The starting design is a 72-residue minibinder that lays two helices against an ester cyclase from Alphaproteobacteria. All structures and binding effects described here are computed predictions, and none has been measured.

Target sequence: MVEPLSARLVRRFYDEVWNHAEETAAREILAADLSFRGSIGEERVGAEGFIDYMRKIHRAFADYHCRIDHLVAEADSAAARMTFAGLHCGSLWGETPTGHTVTWAGAAFFTVRDGQIATIWVLGDTETLRRQLAGG

Starting binder sequence: MPRLNIELRGVDPEKARRVRRALDFFYDGIAEDGDGSEEMIEIFAEYLSEFLPEDQIEEIRRALLAALERQR

Backbone model:
Amino acid sequence: MVEPLSARLVRRFYDEVWNHAEETAAREILAADLSFRGSIGEERVGAEGFIDYMRKIHRAFADYHCRIDHLVAEADSAAARMTFAGLHCGSLWGETPTGHTVTWAGAAFFTVRDGQIATIWVLGDTETLRRQLAGG
Amino acid sequence: MPRLNIELRGVDPEKARRVRRALDFFYDGIAEDGDGSEEMIEIFAEYLSEFLPEDQIEEIRRALLAALERQR
């Protein structure tokens, strides 16, 4: 079955950009004026702002991975239920890294404009994340 | 992004890409932001032990500790 462009862009966003840290792919699929809100609540503007956020997350969590648990898409929008995971080896909020694998859930919402992702808004289960960063 | 100039040897290509990616981001945190400690380096070295032989891990540990010292 052929998926709409919005779904294909969301899959590239997680599979290429996040999971393989492909910054070139980020600059290709993200709008120059992207409005981004990430799973930990931080906001960024543009592809470069997102890349800074992505680097921050990968520094805190080794082998960081985003899994799409469910994806719903329309022509110009999509929503995904997500699971995020990685090894807590760096500080995210000033804490001492635990050395444990952490995992948390989120819901991500996307709009598409001119063949690129124009908005990304993620609500993450930060309560679950914070408990894990505090040692479990 | 700054990168450690260390070649990974004796690891299959898929694992090498994962390890390289993790190493580069971990090093970037130390080098660019001063984010690091000996404890963090030890945690990361333990993760590397799943993928790399001990001589490579020691080479990487020394390089990360040197980067940390440059931030002091």

The binder's first helix supplies the charged contacts. Its Arg18 forms a salt bridge with target Asp63, and its Asp28 and Asp33 pair with target Arg59. On the same helix, Arg21 meets the target around Asn19, Ala22 rests against target Ala62, Phe25 lies beside target His58, and Phe26 touches target Cys89. The second helix presents Met40, Ile43, Phe44 and Tyr47 to a largely nonpolar surface made of the target's Ala62, Leu87, Cys89, Gly90 and Pro97. Every mutation below is made in the binder.

## Mutant 1: Arg21Glu

The predicted effect of Arg21Glu on binding is severely detrimental. Arg21, on the first helix, hydrogen-bonds to the backbone of target Asn19 and lies against target His20 and Ala21. With glutamate, the binder has no reliable placement. Arginine can donate a hydrogen bond to a backbone carbonyl, and the shorter, negatively charged glutamate cannot, which may explain the loss.

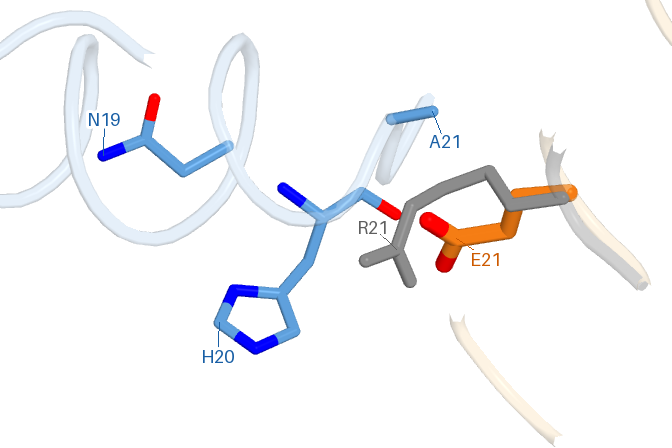
Arg21Glu laid onto the earlier pose near target Asn19, His20 and Ala21, with the old side chain gray, the new one orange and target residues blue. Throughout, dashed lines are the polar contacts of just the one model drawn; the text goes by what most predictions agree on, which may be fewer bonds.

## Mutant 2: Ile43Arg

Adding Ile43Arg to the binder should make binding weaker. Ile43, on the second helix, sits against target Cys89 and Pro97. Arginine still touches Pro97 and gains a hydrogen bond to its backbone, but loses Cys89. The new bond apparently does not pay for putting a flexible, charged side chain on a nonpolar patch.

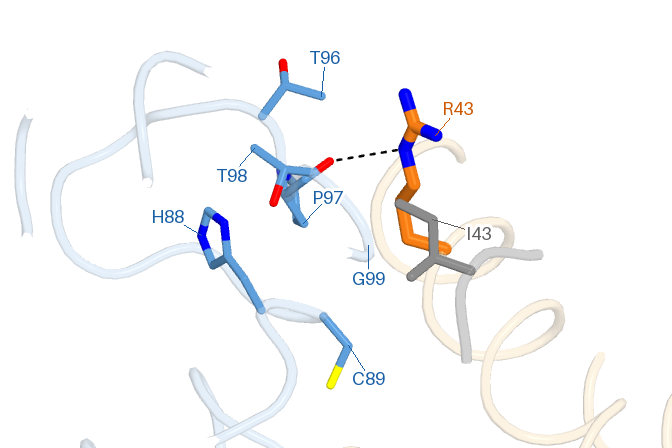
Ile43Arg beside target Cys89, Pro97 and their neighbors.

## Mutant 3: Met40Val

Carrying Met40Val, the binder is essentially unchanged in predicted binding. Methionine contacts target Gly90 and Pro97, whereas valine contacts Cys89 and Pro97. The binder's Ile43 loses its own hold on those residues, so valine seems to take over some of its neighbor's work. With nothing gained, the mutation is not kept.

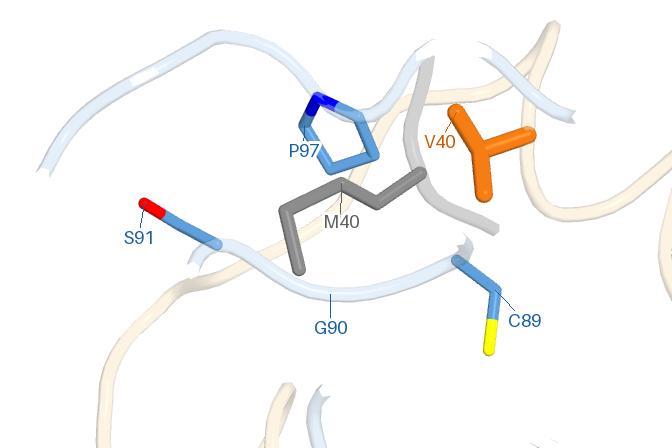
Met40Val with target Cys89, Gly90, Ser91 and Pro97.

## Mutant 4: Ile43Ser

The modelled effect of Ile43Ser on binding is detrimental. Where isoleucine covers target Cys89 and Pro97, the small, polar serine only grazes Cys89 and Gly99. The binder's Phe44 also moves from target Cys89 to Ala62. Together with the arginine result, this suggests that position 43 prefers a hydrophobic side chain.

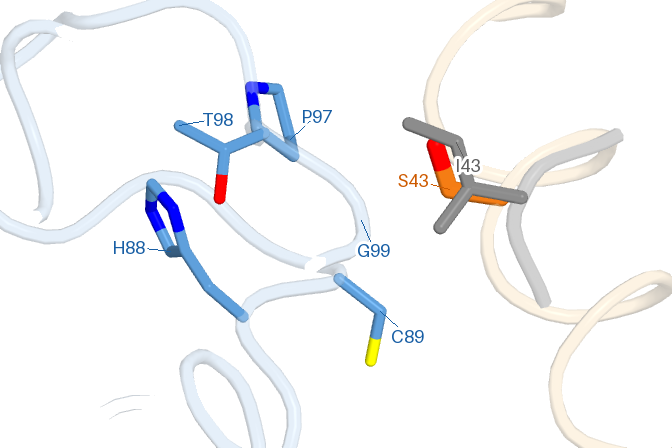
Ile43Ser near target Cys89, Pro97 and Gly99.

## Mutant 5: Phe51Tyr

Adding Phe51Tyr is predicted to make binding tighter. Phe51, on the second helix, has no lasting contact with the target. Tyrosine adds a hydroxyl to the ring and just reaches target Asp63. A hydroxyl is a reasonable neighbor for a carboxylate, but no hydrogen bond is evident, and so light a touch explains the gain only in part. This mutant becomes the best design so far, and the next mutations are made on it.

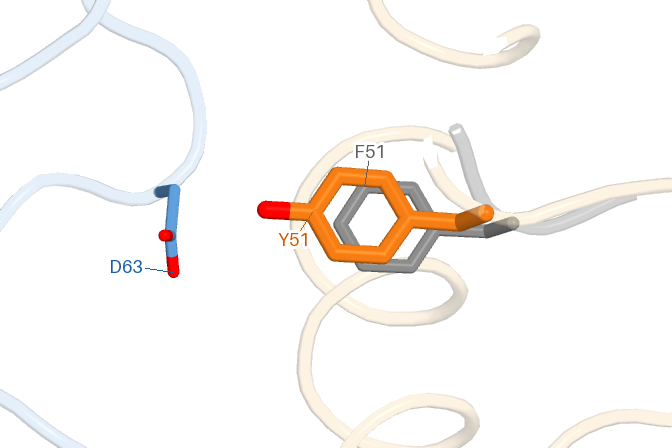
Phe51Tyr next to target Asp63.

## Mutant 6: Arg18His

With Arg18His, the binder is greatly impaired in predicted binding relative to the best design so far. Arg18, on the first helix, forms the salt bridge to target Asp63, and the histidine mutant cannot be placed with confidence. Histidine is shorter and mostly uncharged at neutral pH, so it probably cannot sustain the ion pair.

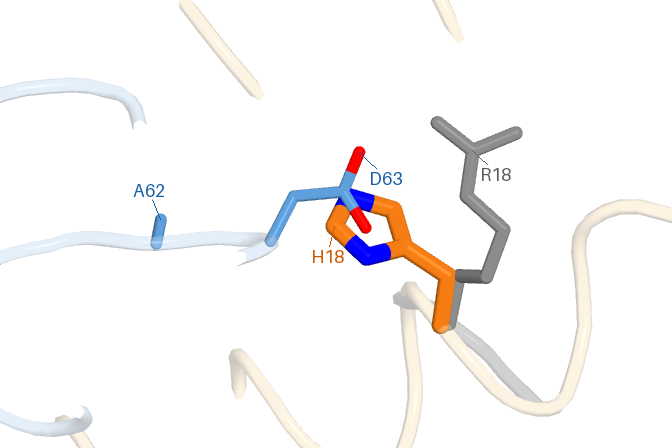
Arg18His laid onto the earlier pose beside target Ala62 and Asp63.

## Mutant 7: Phe25Thr

The computed effect of Phe25Thr on binding is strongly detrimental. The ring of Phe25 projects from the first helix and nestles among target Ala21, Arg55, His58 and Arg59. With threonine, no dependable binding position emerges. Arginine side chains offer aliphatic stems and flat faces that suit an aromatic ring, and threonine is probably too small to span them.

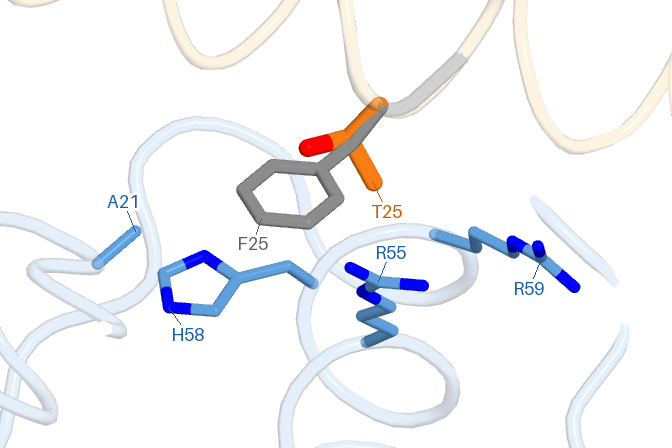
Phe25Thr laid onto the earlier pose among target Ala21, Arg55, His58 and Arg59.

## Mutant 8: Phe25Glu

Adding Phe25Glu should make binding much weaker. Glutamate might seem a natural partner for target Arg55 and Arg59, yet the binder again lacks a settled position. The inference is that this site needs the broad nonpolar surface of the ring, and that complementary charge is no substitute.

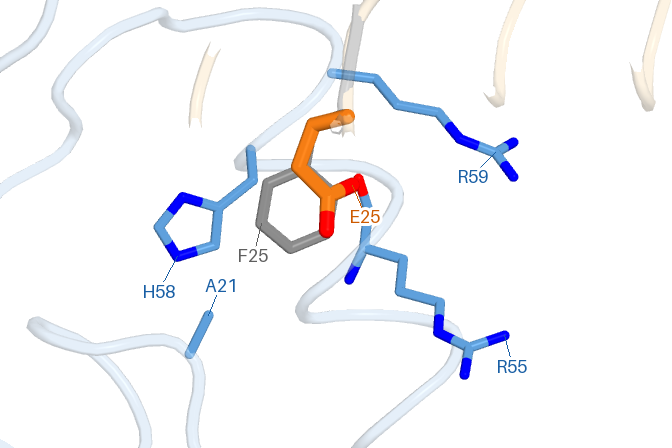
Glutamate in place of Phe25, laid onto the earlier pose with target Ala21, Arg55, His58 and Arg59.

## Mutant 9: Glu39Phe

Carrying Glu39Phe, the binder is expected to be severely impaired in binding. Glu39, on the second helix, only brushes target Thr96, but with phenylalanine the arrangement of the whole complex becomes uncertain. Such a faint contact does not account for so large an effect. A bulky, nonpolar ring may simply be ill suited to the rim of this interface.

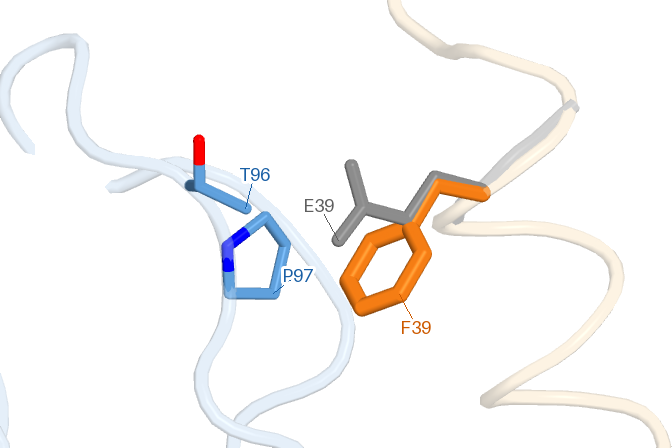
Glu39Phe laid onto the earlier pose near target Thr96 and Pro97.

## Mutant 10: Phe25Ser

The effect of Phe25Ser on predicted binding is highly detrimental. Serine is smaller still than threonine and has little to offer target Ala21, Arg55, His58 and Arg59, against which the ring rests. The binder finds no convincing position. Like the other polar replacements, this one points to Phe25 as a hydrophobic anchor.

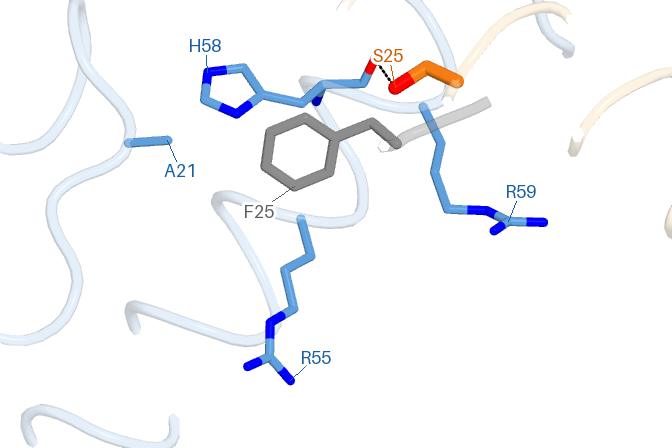
Phe25Ser with target Ala21, Arg55, His58 and Arg59.

## Mutant 11: Ala22Leu

Adding Ala22Leu is expected to weaken binding greatly. The methyl group of Ala22, on the first helix, sits directly against target Ala62, and the leucine mutant has no trustworthy placement. Two alanines in contact leave little room between their backbones, so leucine may not fit while the binder sits this way.

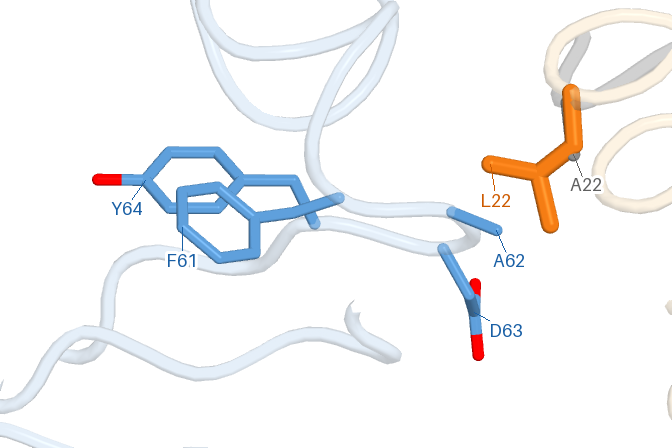
Ala22Leu laid onto the earlier pose beside target Phe61, Ala62, Asp63 and Tyr64.

## Mutant 12: Arg18Trp

With Arg18Trp, the binder is impaired in modelled binding compared with the best design so far. The salt bridge to target Asp63 disappears and the binder adopts a different pose, with tryptophan against target Glu74, Ser77, Ala78 and Ala79. The large ring finds another surface to cover, which may be why it costs less than histidine, but the new arrangement does not match the old one.

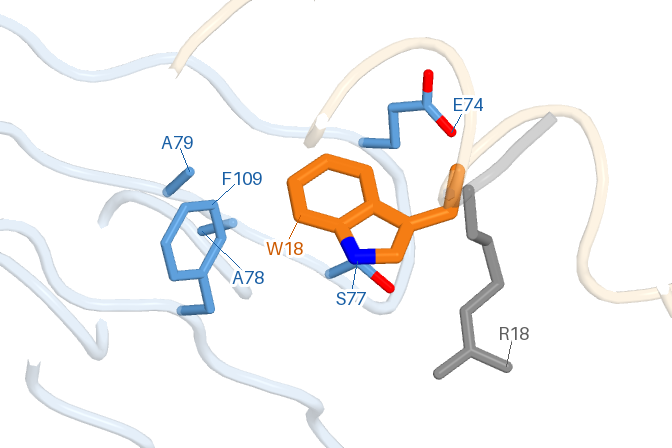
Arg18Trp with the old binder laid onto the new pose, near target Glu74, Ser77, Ala78, Ala79 and Phe109.

## Mutant 13: Ala22Ile

The predicted effect of Ala22Ile on binding is very unfavorable. The close contact between alanine and target Ala62 gives way to a complex with no well-defined arrangement. Isoleucine branches right next to the backbone, and like leucine it probably crowds that spot in the original pose.

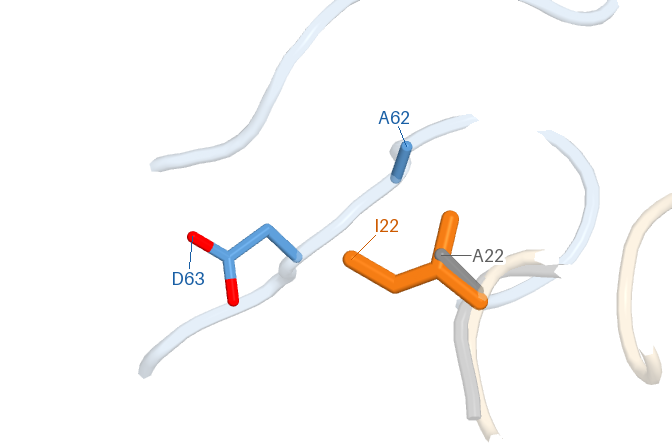
Ala22Ile laid onto the earlier pose next to target Ala62 and Asp63.

## Mutant 14: Ala22Val

Adding Ala22Val should make binding far weaker. Valine is only two methyl groups larger than alanine, yet this binder cannot be reliably positioned either. Even a modest increase in nonpolar bulk seems to be too much opposite target Ala62.

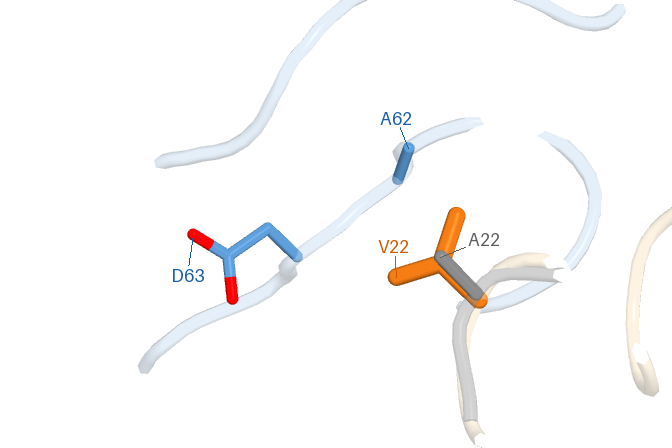
Ala22Val laid onto the earlier pose, facing target Ala62 and Asp63.

## Mutant 15: Arg21Gln

Carrying Arg21Gln, the binder is heavily impaired in predicted binding. The pose shifts, and the arginine's contacts with target Asn19, His20 and Ala21 are lost. Glutamine instead touches target Val72 and hydrogen-bonds to Ser77. Because this neutral hydrogen-bond donor also fares badly, the trouble with glutamate is unlikely to be its negative charge alone. The position appears to need arginine's reach, its positive charge, or both.

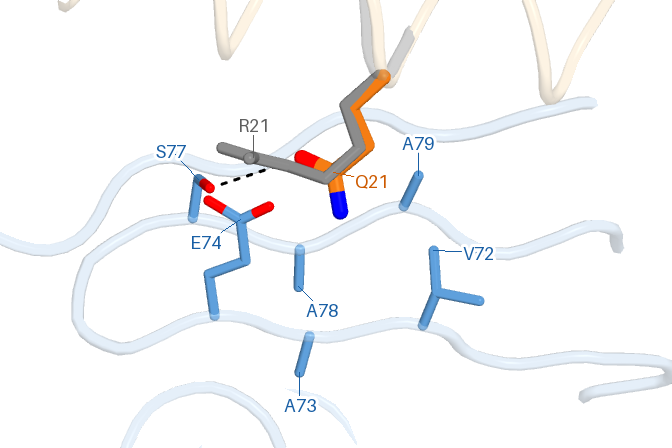
Arg21Gln with the old binder laid onto the new pose, near target Val72, Ser77 and surrounding residues.

## Mutant 16: Tyr47Leu

The computed effect of Tyr47Leu on binding is sharply detrimental. In the best design so far, Tyr47 extends from the second helix across target Ala62, Asp63 and Leu87. With leucine, the binder's position is unresolved. Leucine remains hydrophobic but gives up the flat ring, the length and the hydroxyl, and any of these could matter on a surface that is partly nonpolar and partly charged.

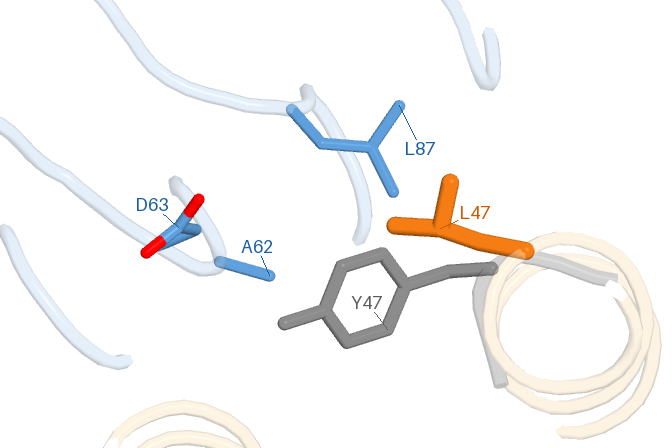
Tyr47Leu laid onto the earlier pose with target Ala62, Asp63 and Leu87.

## Mutant 17: Arg18Ile

Adding Arg18Ile is predicted to make binding much weaker. Isoleucine has no charge to pair with target Asp63, and no credible pose is found. Histidine, tryptophan and isoleucine differ widely in shape and all fall short of arginine, so the missing salt bridge is the likely common cause.

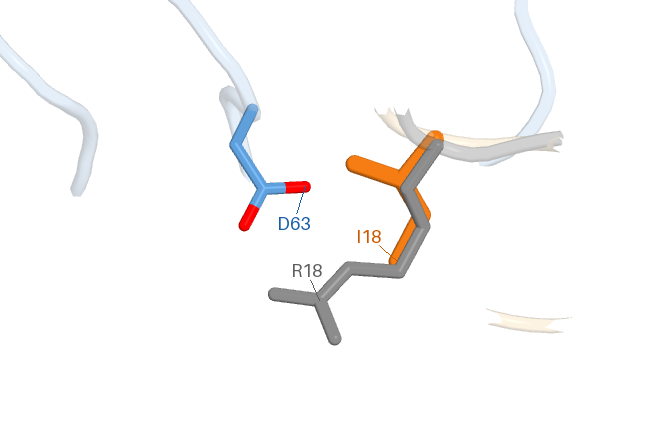
Arg18Ile laid onto the earlier pose beside target Asp63.

## Mutant 18: Ala22Asn

With Ala22Asn, the binder is improved in predicted binding over the best design so far. The pose shifts, the contact with target Ala62 is lost, and asparagine makes no persistent target contact of its own. Its contacts therefore do not explain the gain. Like leucine, isoleucine and valine, asparagine may be too large for the original fit, but its polar amide may suit another arrangement that those nonpolar side chains do not. The mutation is kept.

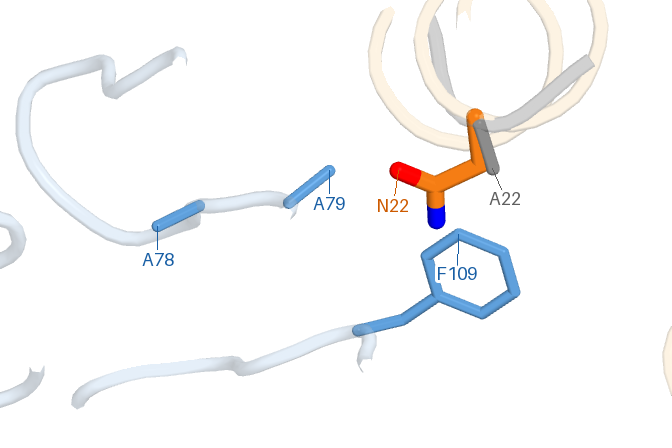
Ala22Asn with the old binder laid onto the new pose, near target Ala78, Ala79 and Phe109.

## The final design

The best design overall carries Phe51Tyr and Ala22Asn. It is predicted to bind far better than the starting design, and its interface is modelled with confidence.

Final binder sequence: MPRLNIELRGVDPEKARRVRRNLDFFYDGIAEDGDGSEEMIEIFAEYLSEYLPEDQIEEIRRALLAALERQR

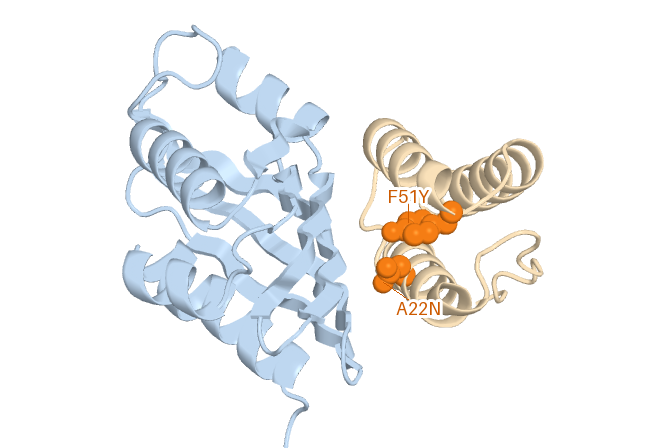
The whole final complex, with the target pale blue, the binder pale orange and the side chains that differ from the start as orange spheres.

## What this target wants from a binder

In the original pose, the predictions favor a first helix with long, positively charged side chains and an aromatic anchor: Arg18 for target Asp63, Arg21 for the backbone of target Asn19, and Phe25 among target Ala21, Arg55, His58 and Arg59. On the second helix they favor a hydrophobic residue at position 43 for target Cys89 and Pro97, and tyrosine at position 47 across target Ala62, Asp63 and Leu87. Position 40 accepts methionine or valine.

The predicted gains come from tyrosine at position 51 and asparagine at position 22, neither of which makes a firm contact. Because asparagine shifts the pose, the earlier contacts may not all carry over to the final design.

The predictions argue against replacing Arg18 or Arg21, putting polar residues at positions 25 or 43, trading Tyr47 for leucine, placing phenylalanine at position 39, and adding branched hydrophobic bulk at position 22.